Designing a minibinder against a bacterial PIN domain-containing protein

The target is a bacterial PIN domain-containing protein, or possibly one domain of it: MSKTLALDTNILVRAVLGDKVSNLLEKYNNNCQFLTPNNCYQELERHLPQILQKRKFQSDISSQAIADLAKIVIPITEEDYLQYKNEAQRRIKVRDPNDWEVVALAMHFDCPIWTEDKDFFGIGIATWNSQNVEIYLMQ

The starting binder is: MEVEFYIVELPGGRLAEIYASENVFFYFFLDKNGELEDVLWQYPESNDPSEIEKDYKKVLKEYVEEVESQ

Folding the sequences together gives this model.
């Protein structure tokens, strides 16, 4: 049975722009289902191209990289986890607009969250940061 | 608001490049050789443009503490 793991937007950014997260995704893609709220991709698309253009990356590289990532980290529509919205919002203080969606997704699939954000601590769902997530992925 | 750009020196010869937009800050962390070591996406605590420096310095402090603690 494959493991499931919900990713927040910060992890998506690190997958697109860095090596560590993308290497872990490729290494464990056969053993794990990587999921994220579709709205996390929408936020990435809204903000990332402008930053990459300013940092002298080609903008079409960002669109292709995001499209490629979506084949590995599967976007889940809000409809699938909407039933958990109220409880998710109760558990996590709304600082980032999509945090409740990651929590609700994890409740729906009964899975841990991959995040660097300490706002997820203490909400009653297991969290893994990038330094430690491989412990989960190897099991 | 336009994207504001900042460069901050970190301990050990590292650099942080910060791209501050209206709603989200991007942090590119470079090692002592100038190679990209890490990337971070964070929503700022304040939407006030006068607080940009305070917001990213807090993030940088936390990053340095985390890296040094291993």
């Amino acid at each position: 049975m494959s493991k499931t793991l919900a990713l927040d937007t910060n992890i998506l950014v690190r997958a697109v722009l860095g090596d560590k997260v993308s290497n872990l995704l490729e290494k464990y893609n056969n053993n794990c289902q990587f999921l994220t709220p579709n709205n996390c991709y929408q936020e990435l698309e809204r903000h990332l191209p402008q930053i990459l253009q300013k940092r002298k990356f080609q903008s079409d590289i960002s669109s292709q990289a995001i499209a490629d990532l979506a084949k590995i980290v599967i976007p889940i529509t809000e409809e699938d986890y909407l039933q958990y919205k109220n409880e998710a919002q109760r558990r996590i203080k709304v600082r980032d607009p999509n945090d409740w969606e990651v929590v609700a997704l994890a409740m729906h699939f009964d899975c841990p969250i991959w995040t660097e954000d300490k706002d997820f601590f203490g909400i009653g769902i297991a969290t893994w940061n990038s330094q430690n997530v491989e412990i989960y992925l190897m099991q | 608001m336009e994207v504001e750009f900042y460069i901050v020196e970190l301990p050990g010869g590292r650099l942080a490049e910060i791209y501050a937009s209206e709603n989200v800050f991007f942090y590119f962390f470079l090692d002592k050789n100038g190679e990209l070591e890490d990337v971070l996406w964070q929503y700022p605590e304040s939407n006030d443009p006068s607080e940009i420096e305070k917001d990213y310095k807090k993030v940088l402090k936390e990053y340095v503490e985390e890296v040094e603690s291993q």

Every structure and outcome here reflects how a prediction model sees the interface, and none is a laboratory measurement.

1. Introduced into the starting binder, F5E/L15K gives a greatly improved predicted affinity. Position 5, on the first strand, only grazes target K54 as either residue, and position 15, on the second, makes no lasting target contact. Elsewhere, binder S21 gains a hydrogen bond to target H47 and packs against H47 and I51, while binder F26 leaves H47. The benefit may therefore be indirect, and neither mutation can be credited alone. Both are carried forward.

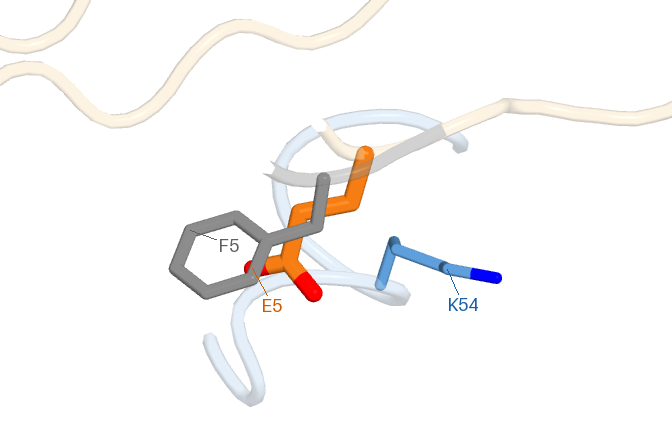
F5E beside target K54, with the old side chain in gray, the new one in orange and the target residue in blue. Each close-up shows one of several predicted models, with close polar atoms joined by dashes; only those that persist from model to model count as bonds in the text.

2. For M1R/E5G, the predicted effect on binding is unfavorable. Binder M1, in the N-terminal loop, rests against target R46 and Q50, whereas arginine finds no stable partner, perhaps because R46 is also positive. Glycine gives up the faint touch on target K54, and binder V3 loses its backbone hydrogen bond to that lysine. Either mutation could be responsible, and neither is kept.

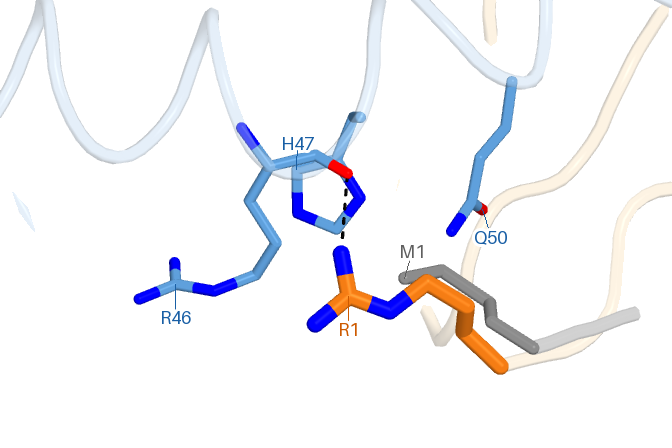
M1R with target R46, H47 and Q50.

3. In models of the complex, the M1Q/Y19W mutant binds far less favorably than the best design so far. Binder Y19, on the second strand, lies against target I51, K54 and R55; tryptophan meets Q50 and K54 instead, and glutamine loses the contacts of M1. The binder shifts, and new salt bridges from its E5 and E17 to target K54 evidently do not compensate. The larger ring may fit poorly, though this pair cannot establish that.

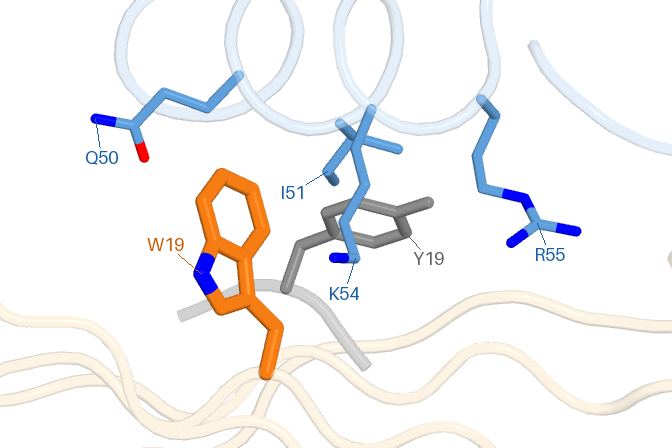
Y19W with target Q50, I51, K54 and R55.

4. Carrying S21D, the binder is expected to attach much less firmly. This second-strand serine hydrogen bonds to target H47 and fits against H47 and I51. Aspartate holds none of these contacts, and the salt bridge from binder E22 to target R46 also disappears. A likely explanation is that a small neutral hydroxyl can sit beside an isoleucine, while a carboxylate pays heavily for leaving water.

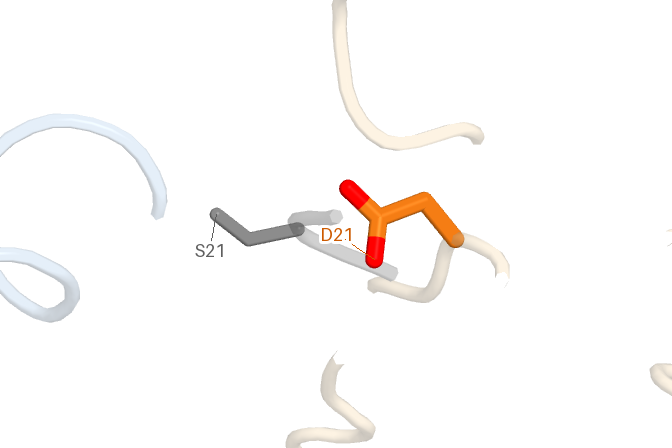
S21D, with the old binder laid onto the new pose and no target residue near enough to draw.

5. With Y43M, predicted affinity is severely compromised. Binder Y43, on the fourth strand, hydrogen bonds to target E43 and covers the target loop residues R95, D96 and P97. Methionine has neither the hydroxyl nor the flat ring, and it reaches only R95. Binder S21 also loses its hold on target H47, so the cost may extend beyond the mutated site.

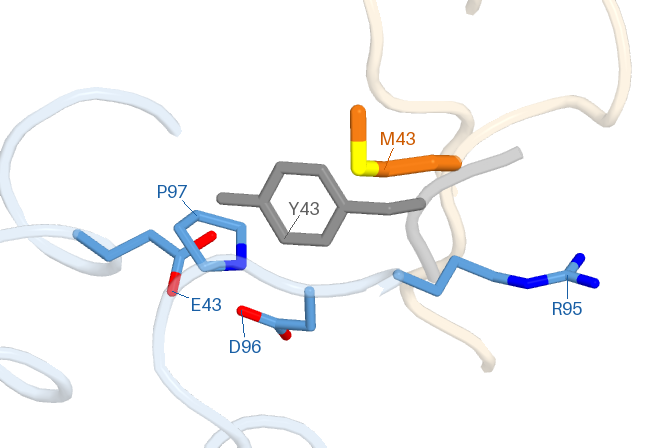
Y43M with target E43, R95, D96 and P97.

6. The computed effect of V3R on binding is strongly unfavorable. From the N-terminal loop, binder V3 nestles among target Q50, I51 and K54 and makes a backbone hydrogen bond to K54. Arginine keeps none of this, and the backbone bond between binder V39 and target R14 is lost too. A long, positive side chain probably suits this patch beside a lysine much less well than a compact hydrophobic one.

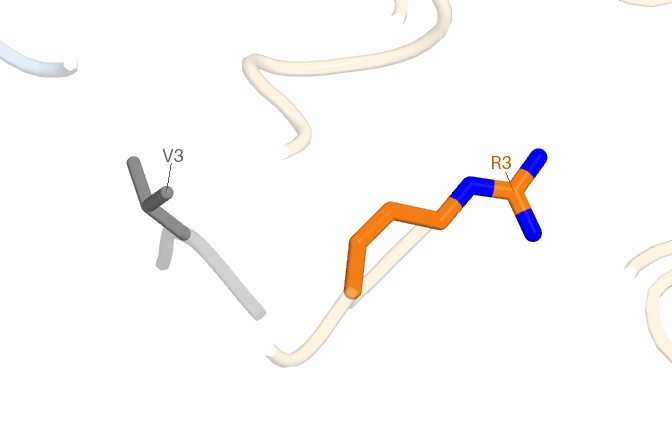
V3R, with the old binder overlaid on the new pose and no target residue within drawing range.

7. In the modelled complex, the F26I mutant binds about as favorably as the best design so far. Binder F26, on the third strand, touches target V13, L17, L48 and I51, while isoleucine touches only I51. Binder F28 picks up target L52, which may offset some of the loss. The aromatic ring appears dispensable despite its reach, but with no clear gain, F26 stays.

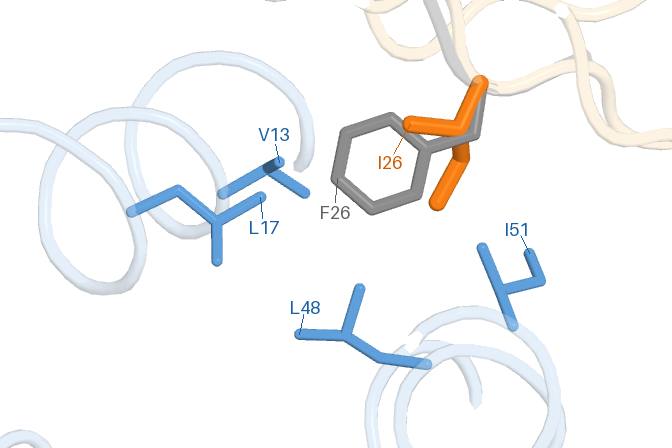
F26I with target V13, L17, L48 and I51.

8. Carrying V39D, the binder is predicted to attach less firmly. Binder V39, on the fourth strand, packs against target V13 and R14. Aspartate preserves the backbone hydrogen bond to R14 but exchanges the packing for a salt bridge with that arginine. Nonpolar contact seems to be worth more here than the charge pair, possibly because neighboring binder D38 already offers R14 a negative partner.

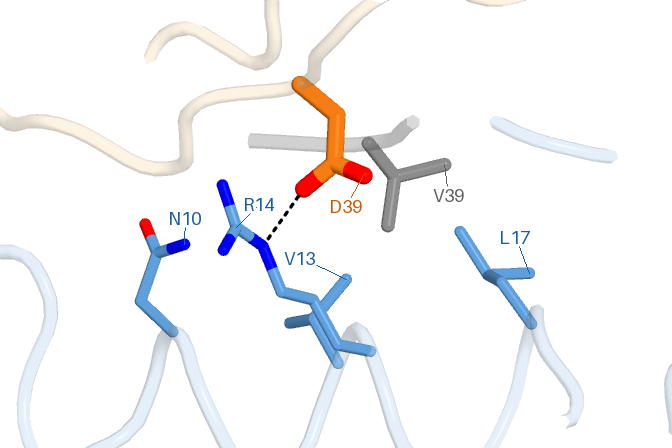
V39D with target N10, V13, R14 and L17.

9. Introduced together, S21Q/F28Q give a sharply reduced predicted affinity. Binder Q21 hydrogen bonds to target H47 and Q50 but lacks the serine's contact with I51. On the third strand, binder F28 lies against target L17, I51 and R55, whereas Q28 keeps only R55, adding a hydrogen bond to it. The salt bridge from binder E17 to target R55 breaks. The new hydrogen bonds apparently cannot repay these losses, although each mutation's share is unknown.

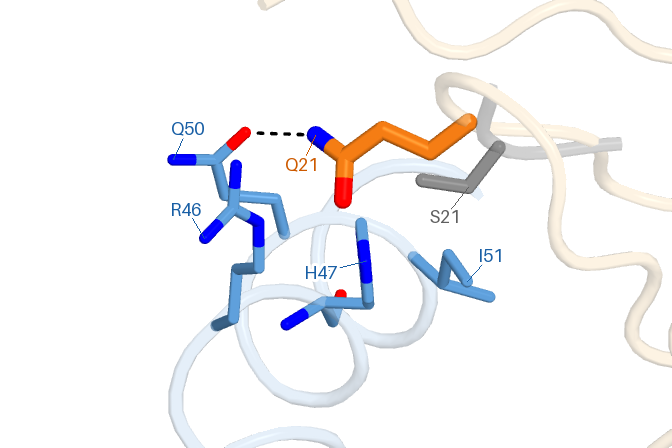
S21Q with target R46, H47, Q50 and I51.

10. For E5Q/Y43R, the modelled effect on binding is highly unfavorable. Binder position 5 still just brushes target K54. Arginine at 43 stays against target D96 and P97 but loses R95 and the hydrogen bond to target E43, and it forms no salt bridge with either nearby acid. Binder S21 again parts from target H47. The resemblance to Y43M suggests that removing the tyrosine is costly, though E5Q may contribute.

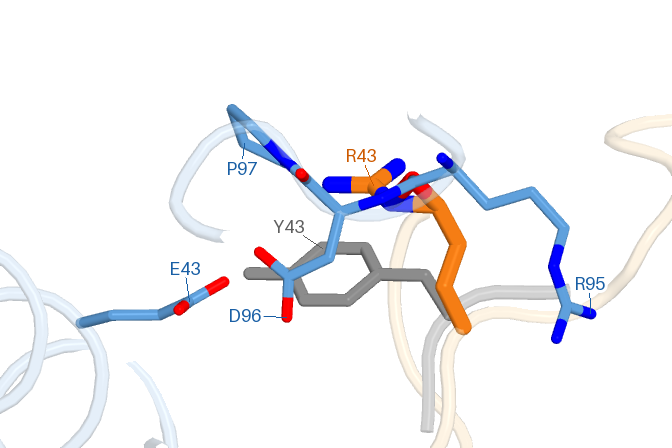
Y43R with target E43, R95, D96 and P97.

11. In models of the complex, the M1D mutant binds less favorably than the best design so far. Aspartate could in principle pair with target R46, yet it makes no lasting contact, and methionine's packing against R46 and Q50 is gone. Binder S21 also moves its hydrogen bond from target H47 to Q50. Methionine's long nonpolar chain may suit the aliphatic stems of these polar residues better than a short acid does.

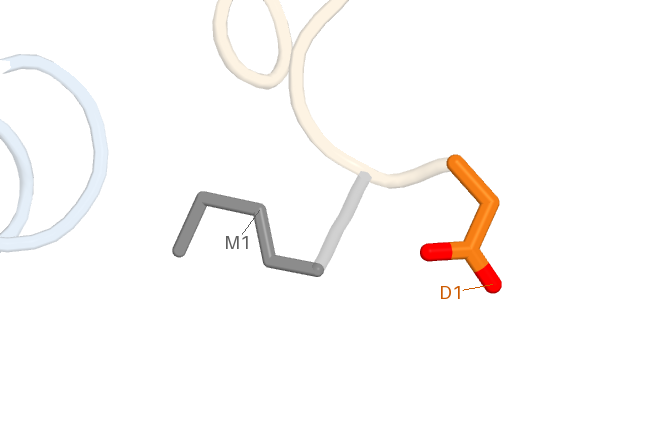
M1D, with the old binder laid onto the new pose and no target residue close enough to show.

12. With W41M/Y43Q, the binder is expected to hold the target less firmly. Binder W41, on the fourth strand, spans target T9, V13, E43, L44 and H47 and makes a backbone hydrogen bond to N10. Methionine retains that bond but no longer reaches L44 or H47. Binder Q43 loses the bond to target E43 and only skims R95, D96 and P97, while binder S21 loses its contacts. Shrinking two broad aromatic surfaces plausibly explains the decline.

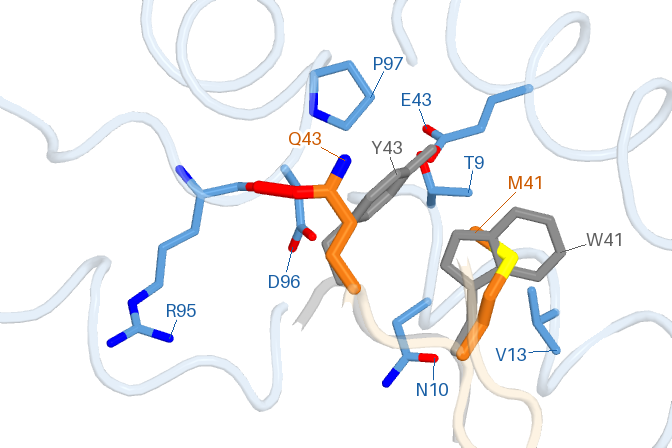
W41M/Y43Q with target T9, N10, V13, E43, R95, D96 and P97.

13. Introduced into the binder, M1L/Y19I gives a far poorer predicted affinity. The binder cannot be placed reliably on the target, so there are no new contacts to interpret. The mutations remove the methionine that meets target R46 and Q50 and the ring that lies across I51, K54 and R55. Both replacements are hydrophobic, which suggests that shape also matters at one or both positions.

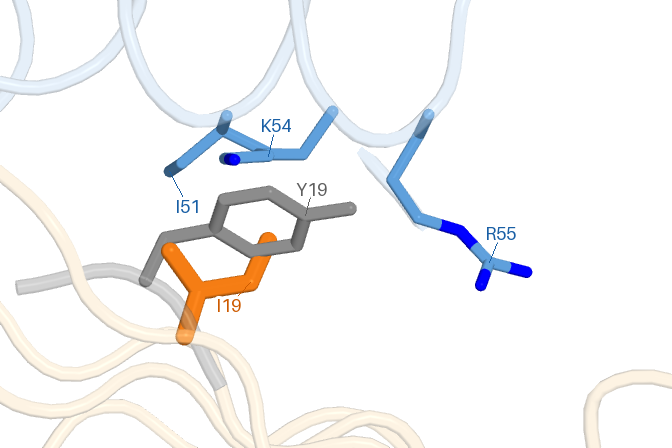
Y19I with target I51, K54 and R55.

14. For F26L, the predicted effect on binding is favorable. Like isoleucine earlier, leucine at this third-strand position keeps target I51 and gives up V13, L17 and L48. The contacts therefore do not explain why leucine helps where isoleucine is neutral. Its side chain branches farther from the backbone and might fit its neighbors more comfortably, but that is conjecture. F26L joins F5E/L15K in the best design so far.

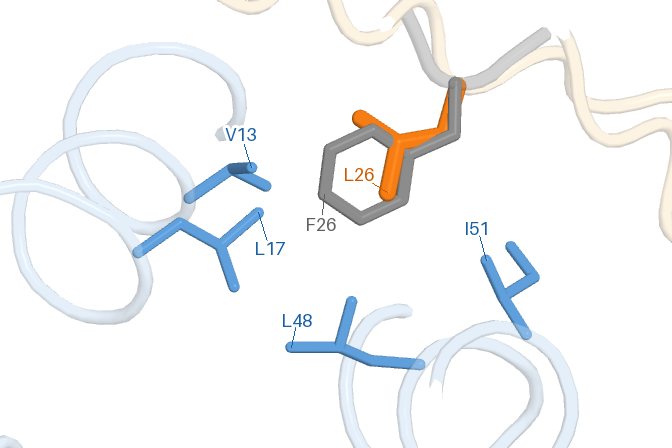
F26L with target V13, L17, L48 and I51.

15. In the computed complex, the M1E mutant binds less favorably than the best design so far. Binder M1 now rests on target R46 alone; glutamate loses that contact and merely grazes Q50. As with aspartate, no salt bridge to R46 appears. Since glutamate is closer to methionine in length, the result suggests that reach alone is insufficient and that nonpolar character counts.

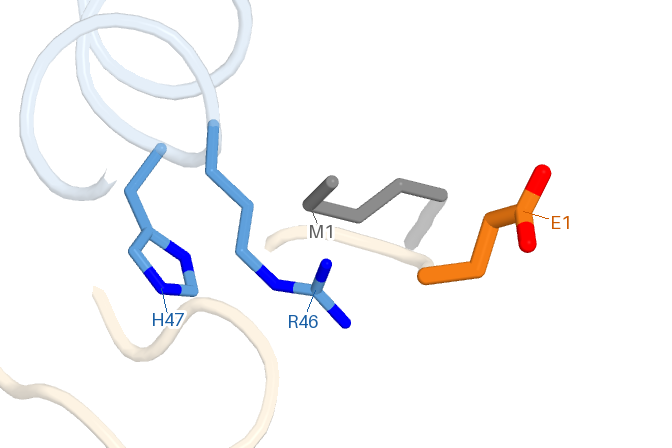
M1E with target R46 and H47.

16. Carrying L26V/F28D, the binder is predicted to attach far less firmly. Valine still meets target I51, while aspartate loses target L17 and forms a salt bridge with R55. The binder shifts: its E17 switches from target R55 to K56, and its S21 loses its hydrogen bonding to target H47. As in the mutant containing F28Q, a polar residue seems a poor substitute for the ring, though valine may share the blame.

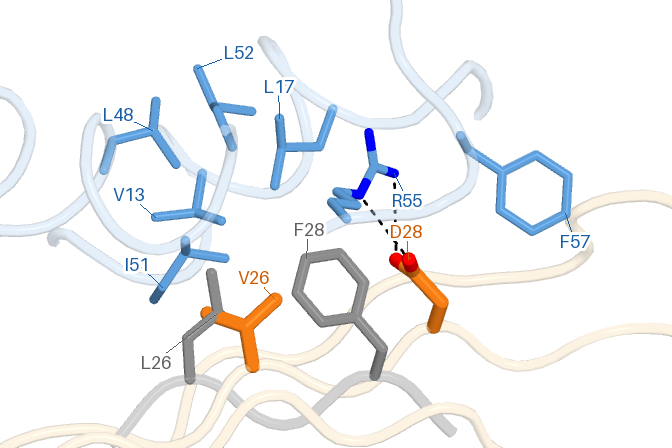
L26V/F28D with target V13, L17, L48, I51, L52, R55 and F57.

17. Introduced into the binder, F25L/P44V gives an improved predicted affinity. Binder position 25 lies on the third strand and position 44 in the loop after the fourth. Neither touches the target consistently before or after, so the contacts offer no explanation. The pair might adjust how the binder presents its neighboring L26 and Y43, but their effects cannot be separated. Both mutations are kept.

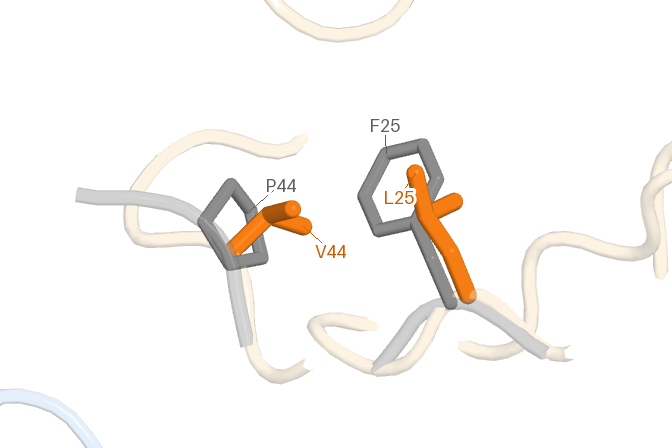
F25L/P44V, with no target residue near enough to draw.

The best design overall carries F5E/L15K/F25L/F26L/P44V. Its interface is modelled with confidence, and it is predicted to bind far better than the starting binder.

Its sequence is: MEVEEYIVELPGGRKAEIYASENVLLYFFLDKNGELEDVLWQYVESNDPSEIEKDYKKVLKEYVEEVESQ

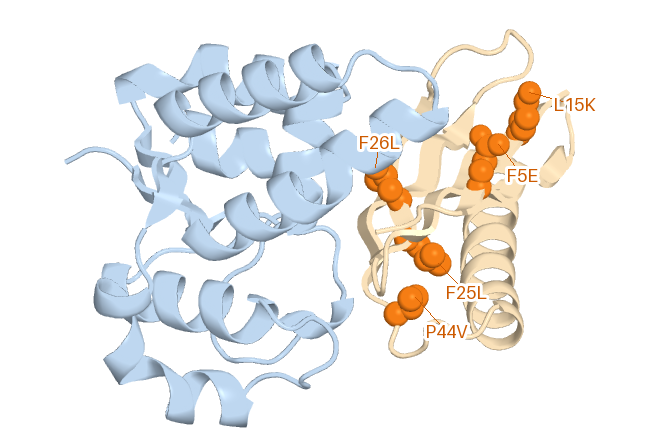
The whole final complex, with the target in pale blue, the binder in pale orange and the side chains that differ from the start as orange spheres.

The predictions favor a binder that lays nonpolar and aromatic side chains from its strands across the target's helices. On the fourth strand, they favor V39 against target V13, R14 and L17, a broad W41 reaching from target T9 to H47, and Y43 over the target's R95 to P97 loop. Binder V39 and W41 also make backbone hydrogen bonds to target R14 and N10, respectively.

Around target I51, the preferred binder residues are a compact hydrophobic V3, a leucine at 26 and a small neutral S21 that hydrogen bonds to target H47. Binder Y19 covers target I51, K54 and R55, binder F28 meets target L17 and R55, and binder M1 rests on target R46. The evidence for Y19, F28 and W41 is less direct, since each is changed only in double mutants. Salt bridges from binder E17 to target R55 and from binder D38 to target R14 accompany this packing, and the pairs F5E/L15K and F25L/P44V are favored despite making little or no direct contact.

The predictions argue against placing acids at binder positions 1, 21 or 39, placing arginine at 3, or replacing the rings at 19, 28, 41 and 43. Although this site is rich in arginine and lysine, they favor keeping close nonpolar packing over trading it for another salt bridge or hydrogen bond.